# Side-chain substitutions in a minibinder directed at RecX

The starting design is a helical minibinder of 64 residues, modelled with its second and third helices against the regulatory protein RecX of a Marinimicrobia bacterium. All structures and effects on binding described here are computed predictions, not measurements.

Target sequence: MKIKIKLKLKIQSIEPQKRRKNRFTITFESGDVFGISEDVLLSIPLSIGQTIDPNEFEKIQFLESSIGIKNQVLILLSYRQRSRAELTRRLKLKGHPLAMIISILDELESKGFINDTDFAKMFATHLVENKKIGRVAVQSEFYPHQIPEPVLDSILDDLYEKHPPIELVKTIISKKMTTREKSQKEKLRMINFLKRKGFVWEDMESEIQGIEWDG

Starting design: MEELAKEVKRLYDDIKKSGIASPESRKLINKARLAVEDGDERMVRVLLPKLKKQLAEDEEAANQ

Predicted starting complex, target first:
Amino acid sequence: MKIKIKLKLKIQSIEPQKRRKNRFTITFESGDVFGISEDVLLSIPLSIGQTIDPNEFEKIQFLESSIGIKNQVLILLSYRQRSRAELTRRLKLKGHPLAMIISILDELESKGFINDTDFAKMFATHLVENKKIGRVAVQSEFYPHQIPEPVLDSILDDLYEKHPPIELVKTIISKKMTTREKSQKEKLRMINFLKRKGFVWEDMESEIQGIEWDG
Amino acid sequence: MEELAKEVKRLYDDIKKSGIASPESRKLINKARLAVEDGDERMVRVLLPKLKKQLAEDEEAANQ
């Protein structure tokens, strides 16, 4: 709810908040109060005794909201790259209006802080190289990130040329078969496991058929 | 502002190469980069000392 201002807002005090770091409380002579971030105060110098008209205060309120969302995005990005879709979902969960989210993410994307292609390259590389996941499962992992299919396909083509699925499957089977019997039951379990890891029959056929299963 | 923007870029490149930067340093460099894009010289002048202090702490932690 906005403070309704008819005549004037004269700043009586600007004091740091007791429990919130880098936040201040502006108290006006009217008795009205407004919480404001250090970031906004650094962008718009305010002084005790200064009078703020209603249009100026509305601009300050909007800037405080906008900087808050931007700071939340920069915190999320401090840990890792994220897709625009992931950021949108997280900001919606925090209760921010979708129109503000779109506007701010458009700005940050235009300034190079958000890049879905760079995210997709990093995430797909992790899934293929570190997790040794096949294409079908990687595509599932990408569903919530809404990466255009041609972009993801191009990235995966490059990754699987460098890391052929047959070789990933060979490595996985070699490790698992050191502790397993070669029964028909275990053959089916291995095939189903590899399907769950995102591999298709063509990826596993030669290795599976090259094992002498009991029966 | 040109000198400040160059310093921010230099620190950003250093952080990308080092791999030891904490999340706090990565947040501060991102805030500084955004301030440069916005032309907010006062914000950059506030953020740079904070960033340099945090980077020194990150380096000390990595050496122990």

Binder helix 2 supplies most of the interface. At one end, Pro23, Arg26 and Lys27 rest on target Tyr79, Ser78 and Ile75, respectively. Binder Asn30, Arg33 and Leu34 gather around target Phe113, Lys31 pairs with target Asp39, and Glu37 and Asp38 lie against target Lys111. From helix 3, Arg42, Met43 and Val46 meet target Leu42, while Lys50 pairs with target Glu38. Each variant is built on, and compared with, the best design so far, called the template.

## 1. L34V

With L34V, the design is expected to be a far weaker binder. Binder Leu34 lies against target Leu108 and Phe113, whereas the valine variant cannot be placed reliably on the target. Valine is also hydrophobic, but it is shorter and branches near the backbone, so it probably fails to fill the same space.

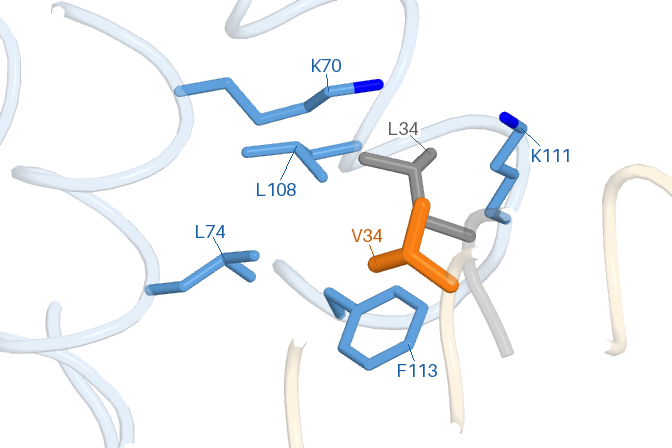
L34V beside target Leu108 and Phe113, with the old side chain in gray, the new one in orange and target residues in blue. Only one of the repeated predictions is pictured each time, with dashes for its possible hydrogen bonds; some don't hold up in repeat predictions, and the text doesn't count them.

## 2. D38E

D38E makes binding more likely, by the model, and this variant becomes the template. Binder Asp38 forms a salt bridge with target Lys111, while the longer glutamate pairs with target Lys70 instead. Both remain near the negative charge of target Glu107, so the gain plausibly comes from a better placed ion pair.

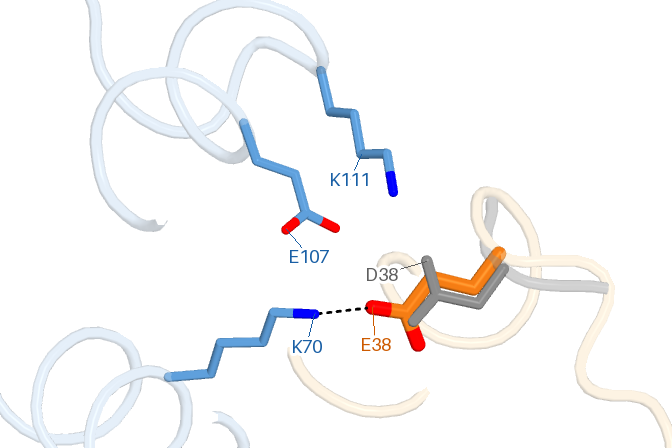
D38E with target Lys70, Glu107 and Lys111.

## 3. R26H

The R26H variant is expected to bind more weakly and is set aside. In the template, binder Arg26 touches target Ser78 and donates a hydrogen bond to its backbone. Histidine keeps the contact but loses the bond, which may contribute to the decline in this template. Elsewhere, binder Arg42 gains a hydrogen bond to the backbone of target Leu42.

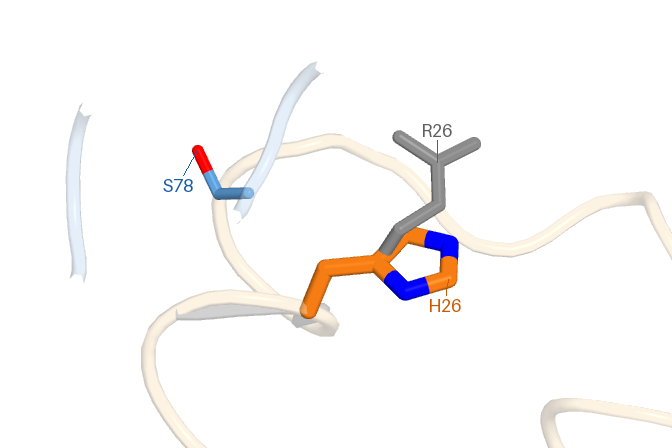
R26H next to target Ser78.

## 4. L34K

By the model, L34K leaves the design much less likely to bind. No dependable arrangement of the complex emerges. Lysine would bring a charge to the nonpolar surface of target Leu108 and Phe113, presumably a poor exchange for the packing of leucine, which is retained.

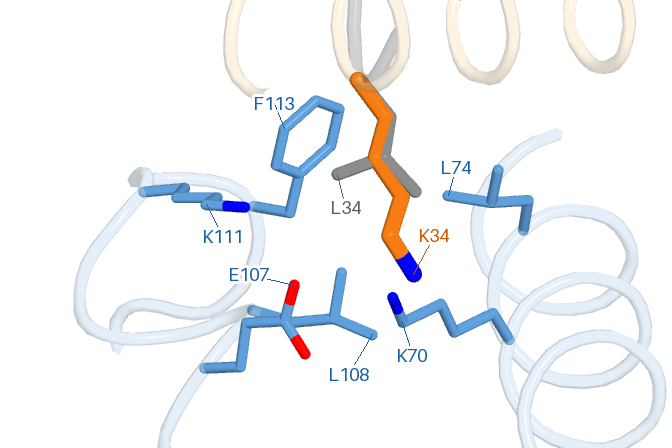
L34K laid onto the template's pose, near target Leu108, Lys111 and Phe113.

## 5. K50H

A far weaker binder is expected from K50H. Binder Lys50 forms a salt bridge from helix 3 to target Glu38, and with histidine the binder's position becomes uncertain. Histidine is shorter and mostly uncharged at neutral pH, so it is unlikely to sustain that pairing. The template keeps lysine.

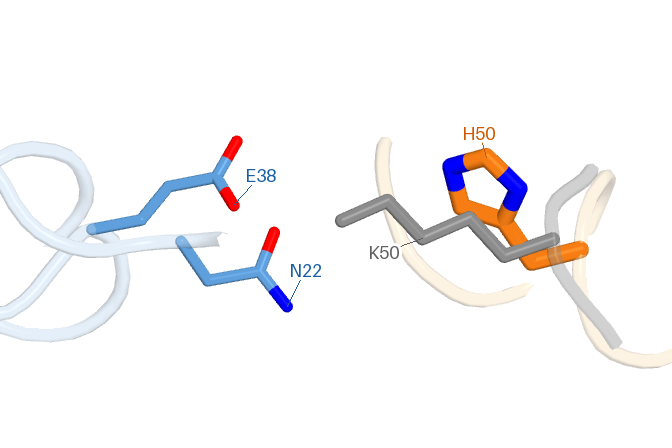
K50H with target Asn22 and Glu38.

## 6. R33H

R33H lowers the modelled likelihood of binding and is not kept. Histidine still touches target Phe113, as arginine does, but binder Asn30 loses its contact with that ring. Poorer coverage of Phe113 may outweigh the hydrogen bond that binder Arg42 gains to the backbone of target Leu42.

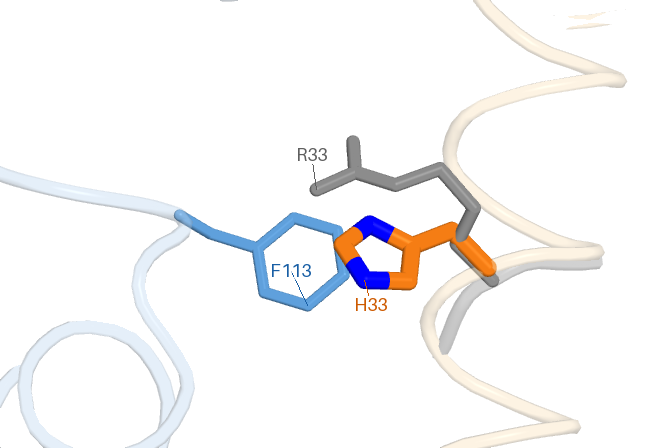
R33H beside target Phe113.

## 7. R33M

The R33M variant is much less likely to bind, by the model, so arginine stays. Binder Arg33 rests against target Phe113, but methionine yields no trustworthy complex to inspect. Since methionine usually suits aromatic neighbours, hydrophobic contact alone seems insufficient here, and the charge or flat guanidinium group of arginine may matter.

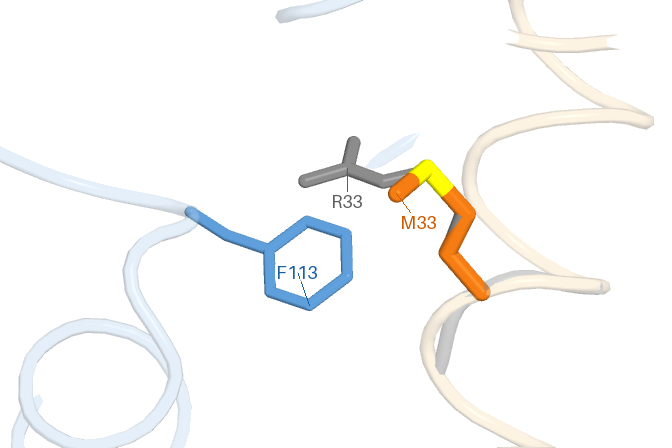
R33M superimposed on the template's pose, with target Phe113.

## 8. M43A

M43A is expected to weaken binding and is discarded. Binder Met43 reaches target Asp39 and Leu42, while alanine makes no lasting contact with the target. Cutting the side chain to a methyl group probably leaves a gap between helix 3 and this surface.

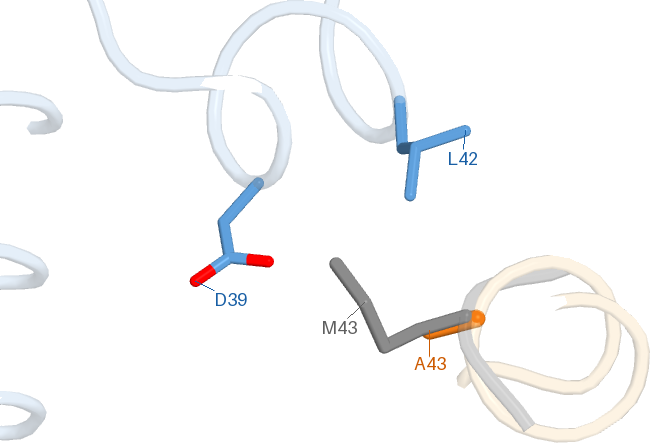
M43A with target Asp39 and Leu42.

## 9. R42A

Binding becomes less likely with R42A, according to the model. Binder Arg42 only grazes target Leu42 and Pro45 in the template, and alanine holds no consistent contact. Such light contacts explain the loss poorly, although the backbone hydrogen bond that arginine makes in some variants suggests a further role. Arginine is retained.

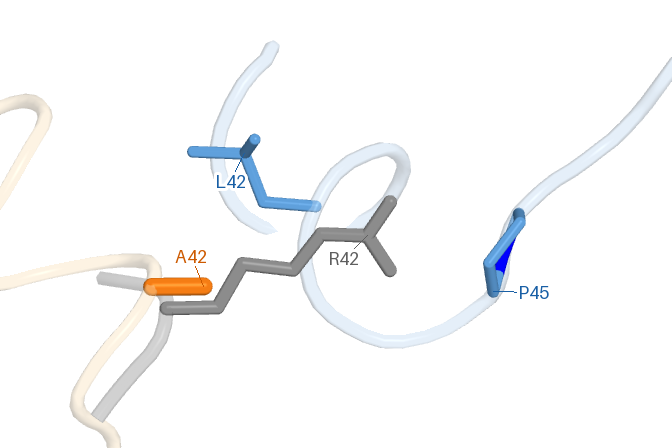
R42A near target Leu42 and Pro45.

## 10. K31M

K31M is expected to give a much weaker binder and is not adopted. Methionine preserves the packing of binder Lys31 against target Leu74 but cannot form its salt bridge with target Asp39. Because the two side chains are similar in size, the comparison points to charge as the important feature.

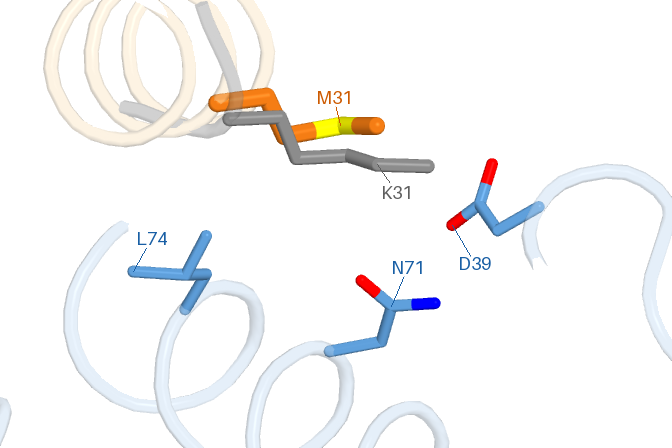
K31M with target Asp39, Asn71 and Leu74.

## 11. D40N

With D40N, the design is far more likely to bind, by the model, and the substitution joins D38E in the template. Binder Asp40, in the loop between helices 2 and 3, scarcely reaches target Ser43, whereas asparagine forms a hydrogen bond to it. Binder Pro23 also gains contact with target Ser78. The amide can both donate and accept hydrogen bonds, and removing a negative charge may ease the approach to the target helix bearing Glu38 and Asp39.

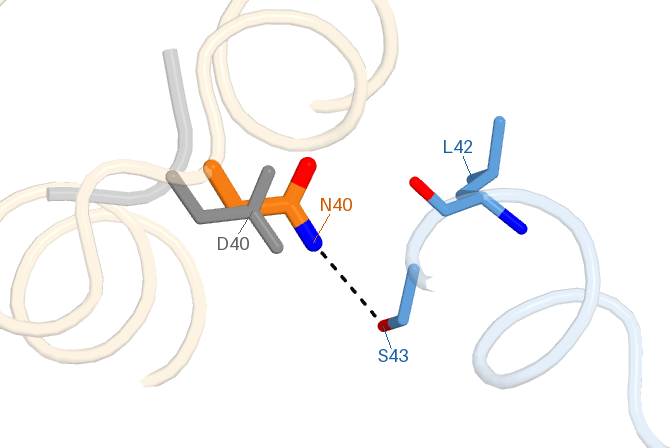
D40N beside target Leu42 and Ser43.

## 12. L34F

The L34F variant is expected to be a far weaker binder, and the template is unchanged. Phenylalanine keeps the contacts with target Leu108 and Phe113 and extends to target Lys70, Glu107 and Lys111. Elsewhere, binder Arg42 settles against target Pro45, but binder Pro23 leaves target Ser78 and binder Asn30 leaves target Leu74. The bulky ring may shift the seating of helix 2, so touching more residues need not mean fitting better.

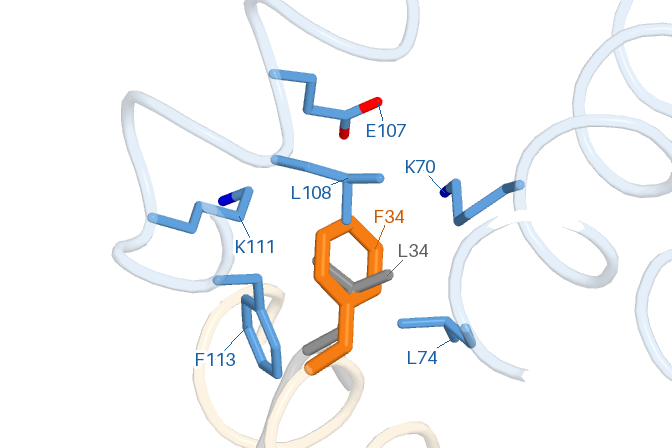
L34F among target Lys70, Leu74, Glu107, Leu108, Lys111 and Phe113.

## 13. L34R

L34R sharply reduces the modelled likelihood of binding and is dropped. The leucine contacts with target Leu108 and Phe113 give way to a complex too uncertain to interpret. A long, charged side chain is probably ill suited to this hydrophobic patch, particularly with target Lys70 and Lys111 nearby.

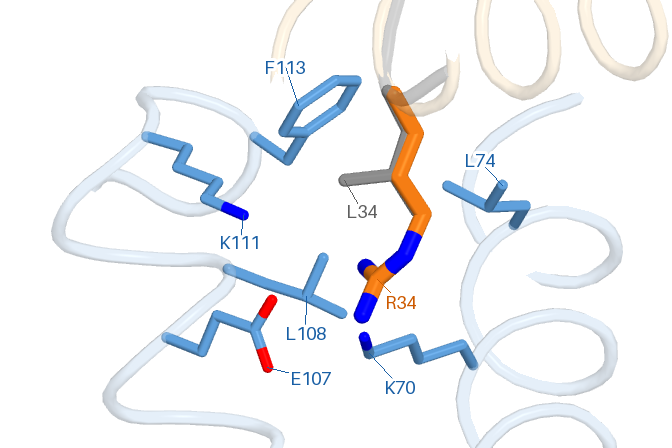
L34R laid onto the template's pose, with target Lys70, Leu108, Lys111 and Phe113.

## 14. K27Y

A stronger binder is expected from K27Y, which enters the template. Binder Lys27 leans on target Ile75 without forming a salt bridge, while tyrosine covers both Ile75 and neighbouring Leu74. Binder Asn30 gives up its own contact with Leu74, but the aromatic ring appears to be the better partner for these nonpolar residues.

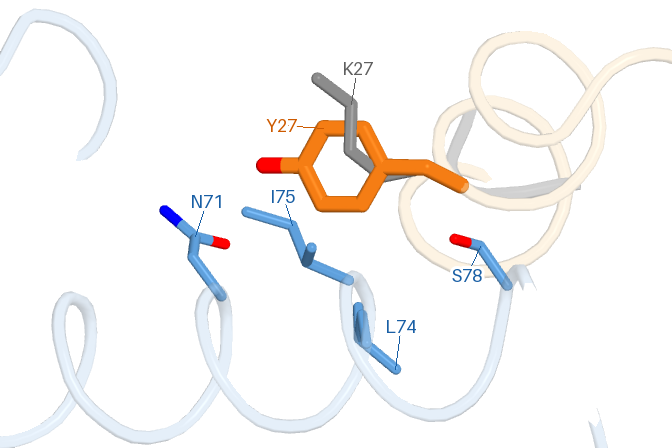
K27Y with target Asn71, Leu74, Ile75 and Ser78.

## 15. L34N

By the model, the L34N variant is much less likely to bind, and leucine remains. The variant has no well-defined placement on the target. Asparagine roughly resembles leucine in shape but is polar, which suggests that target Leu108 and Phe113 need a hydrophobic partner as well as one of suitable size.

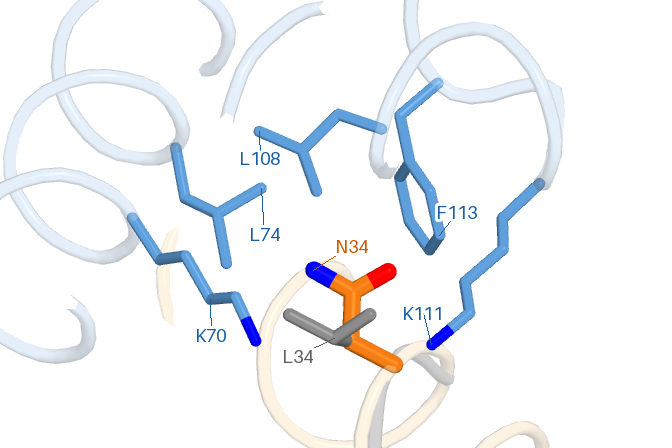
L34N superimposed on the template's pose, near target Leu74, Leu108 and Phe113.

## 16. R26H

On the present template, R26H leaves predicted binding essentially unchanged and is not carried forward. As in variant 3, histidine touches target Ser78 but lacks the hydrogen bond from arginine to its backbone. The contacts do not explain the different outcome, though an interface that now includes D40N+K27Y may depend less on that bond.

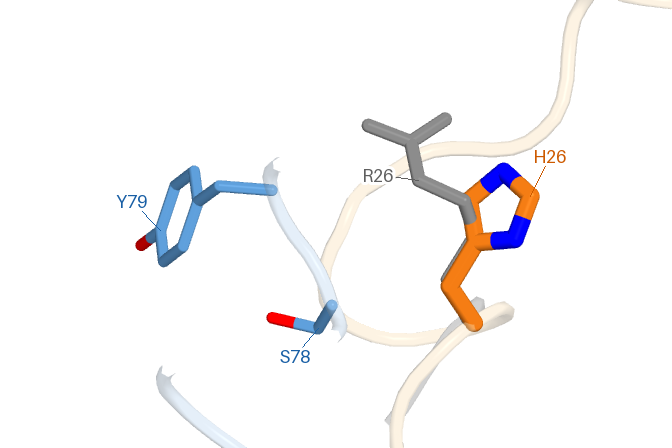
R26H with target Ser78 and Tyr79.

## The final design and the preferences of RecX

The best design carries D38E+D40N+K27Y and is expected to be a far stronger binder than the starting design. Its interface is predicted with confidence.

Final design: MEELAKEVKRLYDDIKKSGIASPESRYLINKARLAVEEGNERMVRVLLPKLKKQLAEDEEAANQ

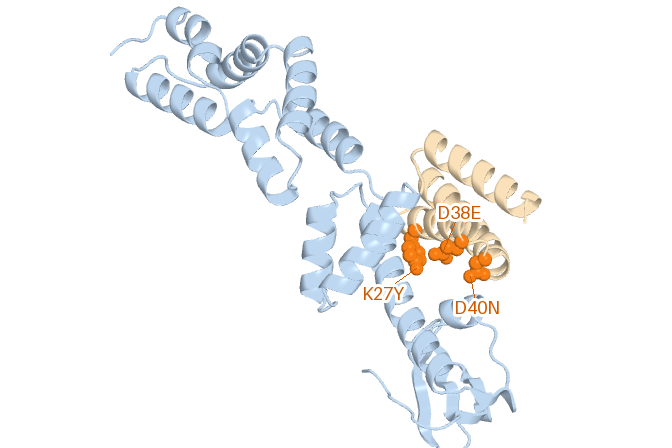
The final complex, with the target in pale blue, the binder in pale orange and the side chains from D38E+D40N+K27Y as orange spheres.

The predictions favor a closely fitted hydrophobic centre flanked by charge pairs. Binder position 34 calls for leucine against target Leu108 and Phe113, since the smaller, bulkier, polar and positively charged replacements tested all fare far worse. Binder Lys31 and Lys50 are strongly preferred opposite target Asp39 and Glu38, and arginine at position 33 suits target Phe113 better than histidine or, especially, methionine.

Around this centre, the model favors tyrosine at binder position 27 over target Leu74 and Ile75, glutamate at 38 within reach of target Lys70, and neutral asparagine at 40 beside target Ser43. Binder Arg42 and Met43 are better left long near target Leu42, while the value of binder Arg26 depends on the rest of the interface. By these predictions, the changes to avoid are replacing Leu34, removing the positive charges at positions 31, 33 and 50, and trimming positions 42 or 43 to alanine.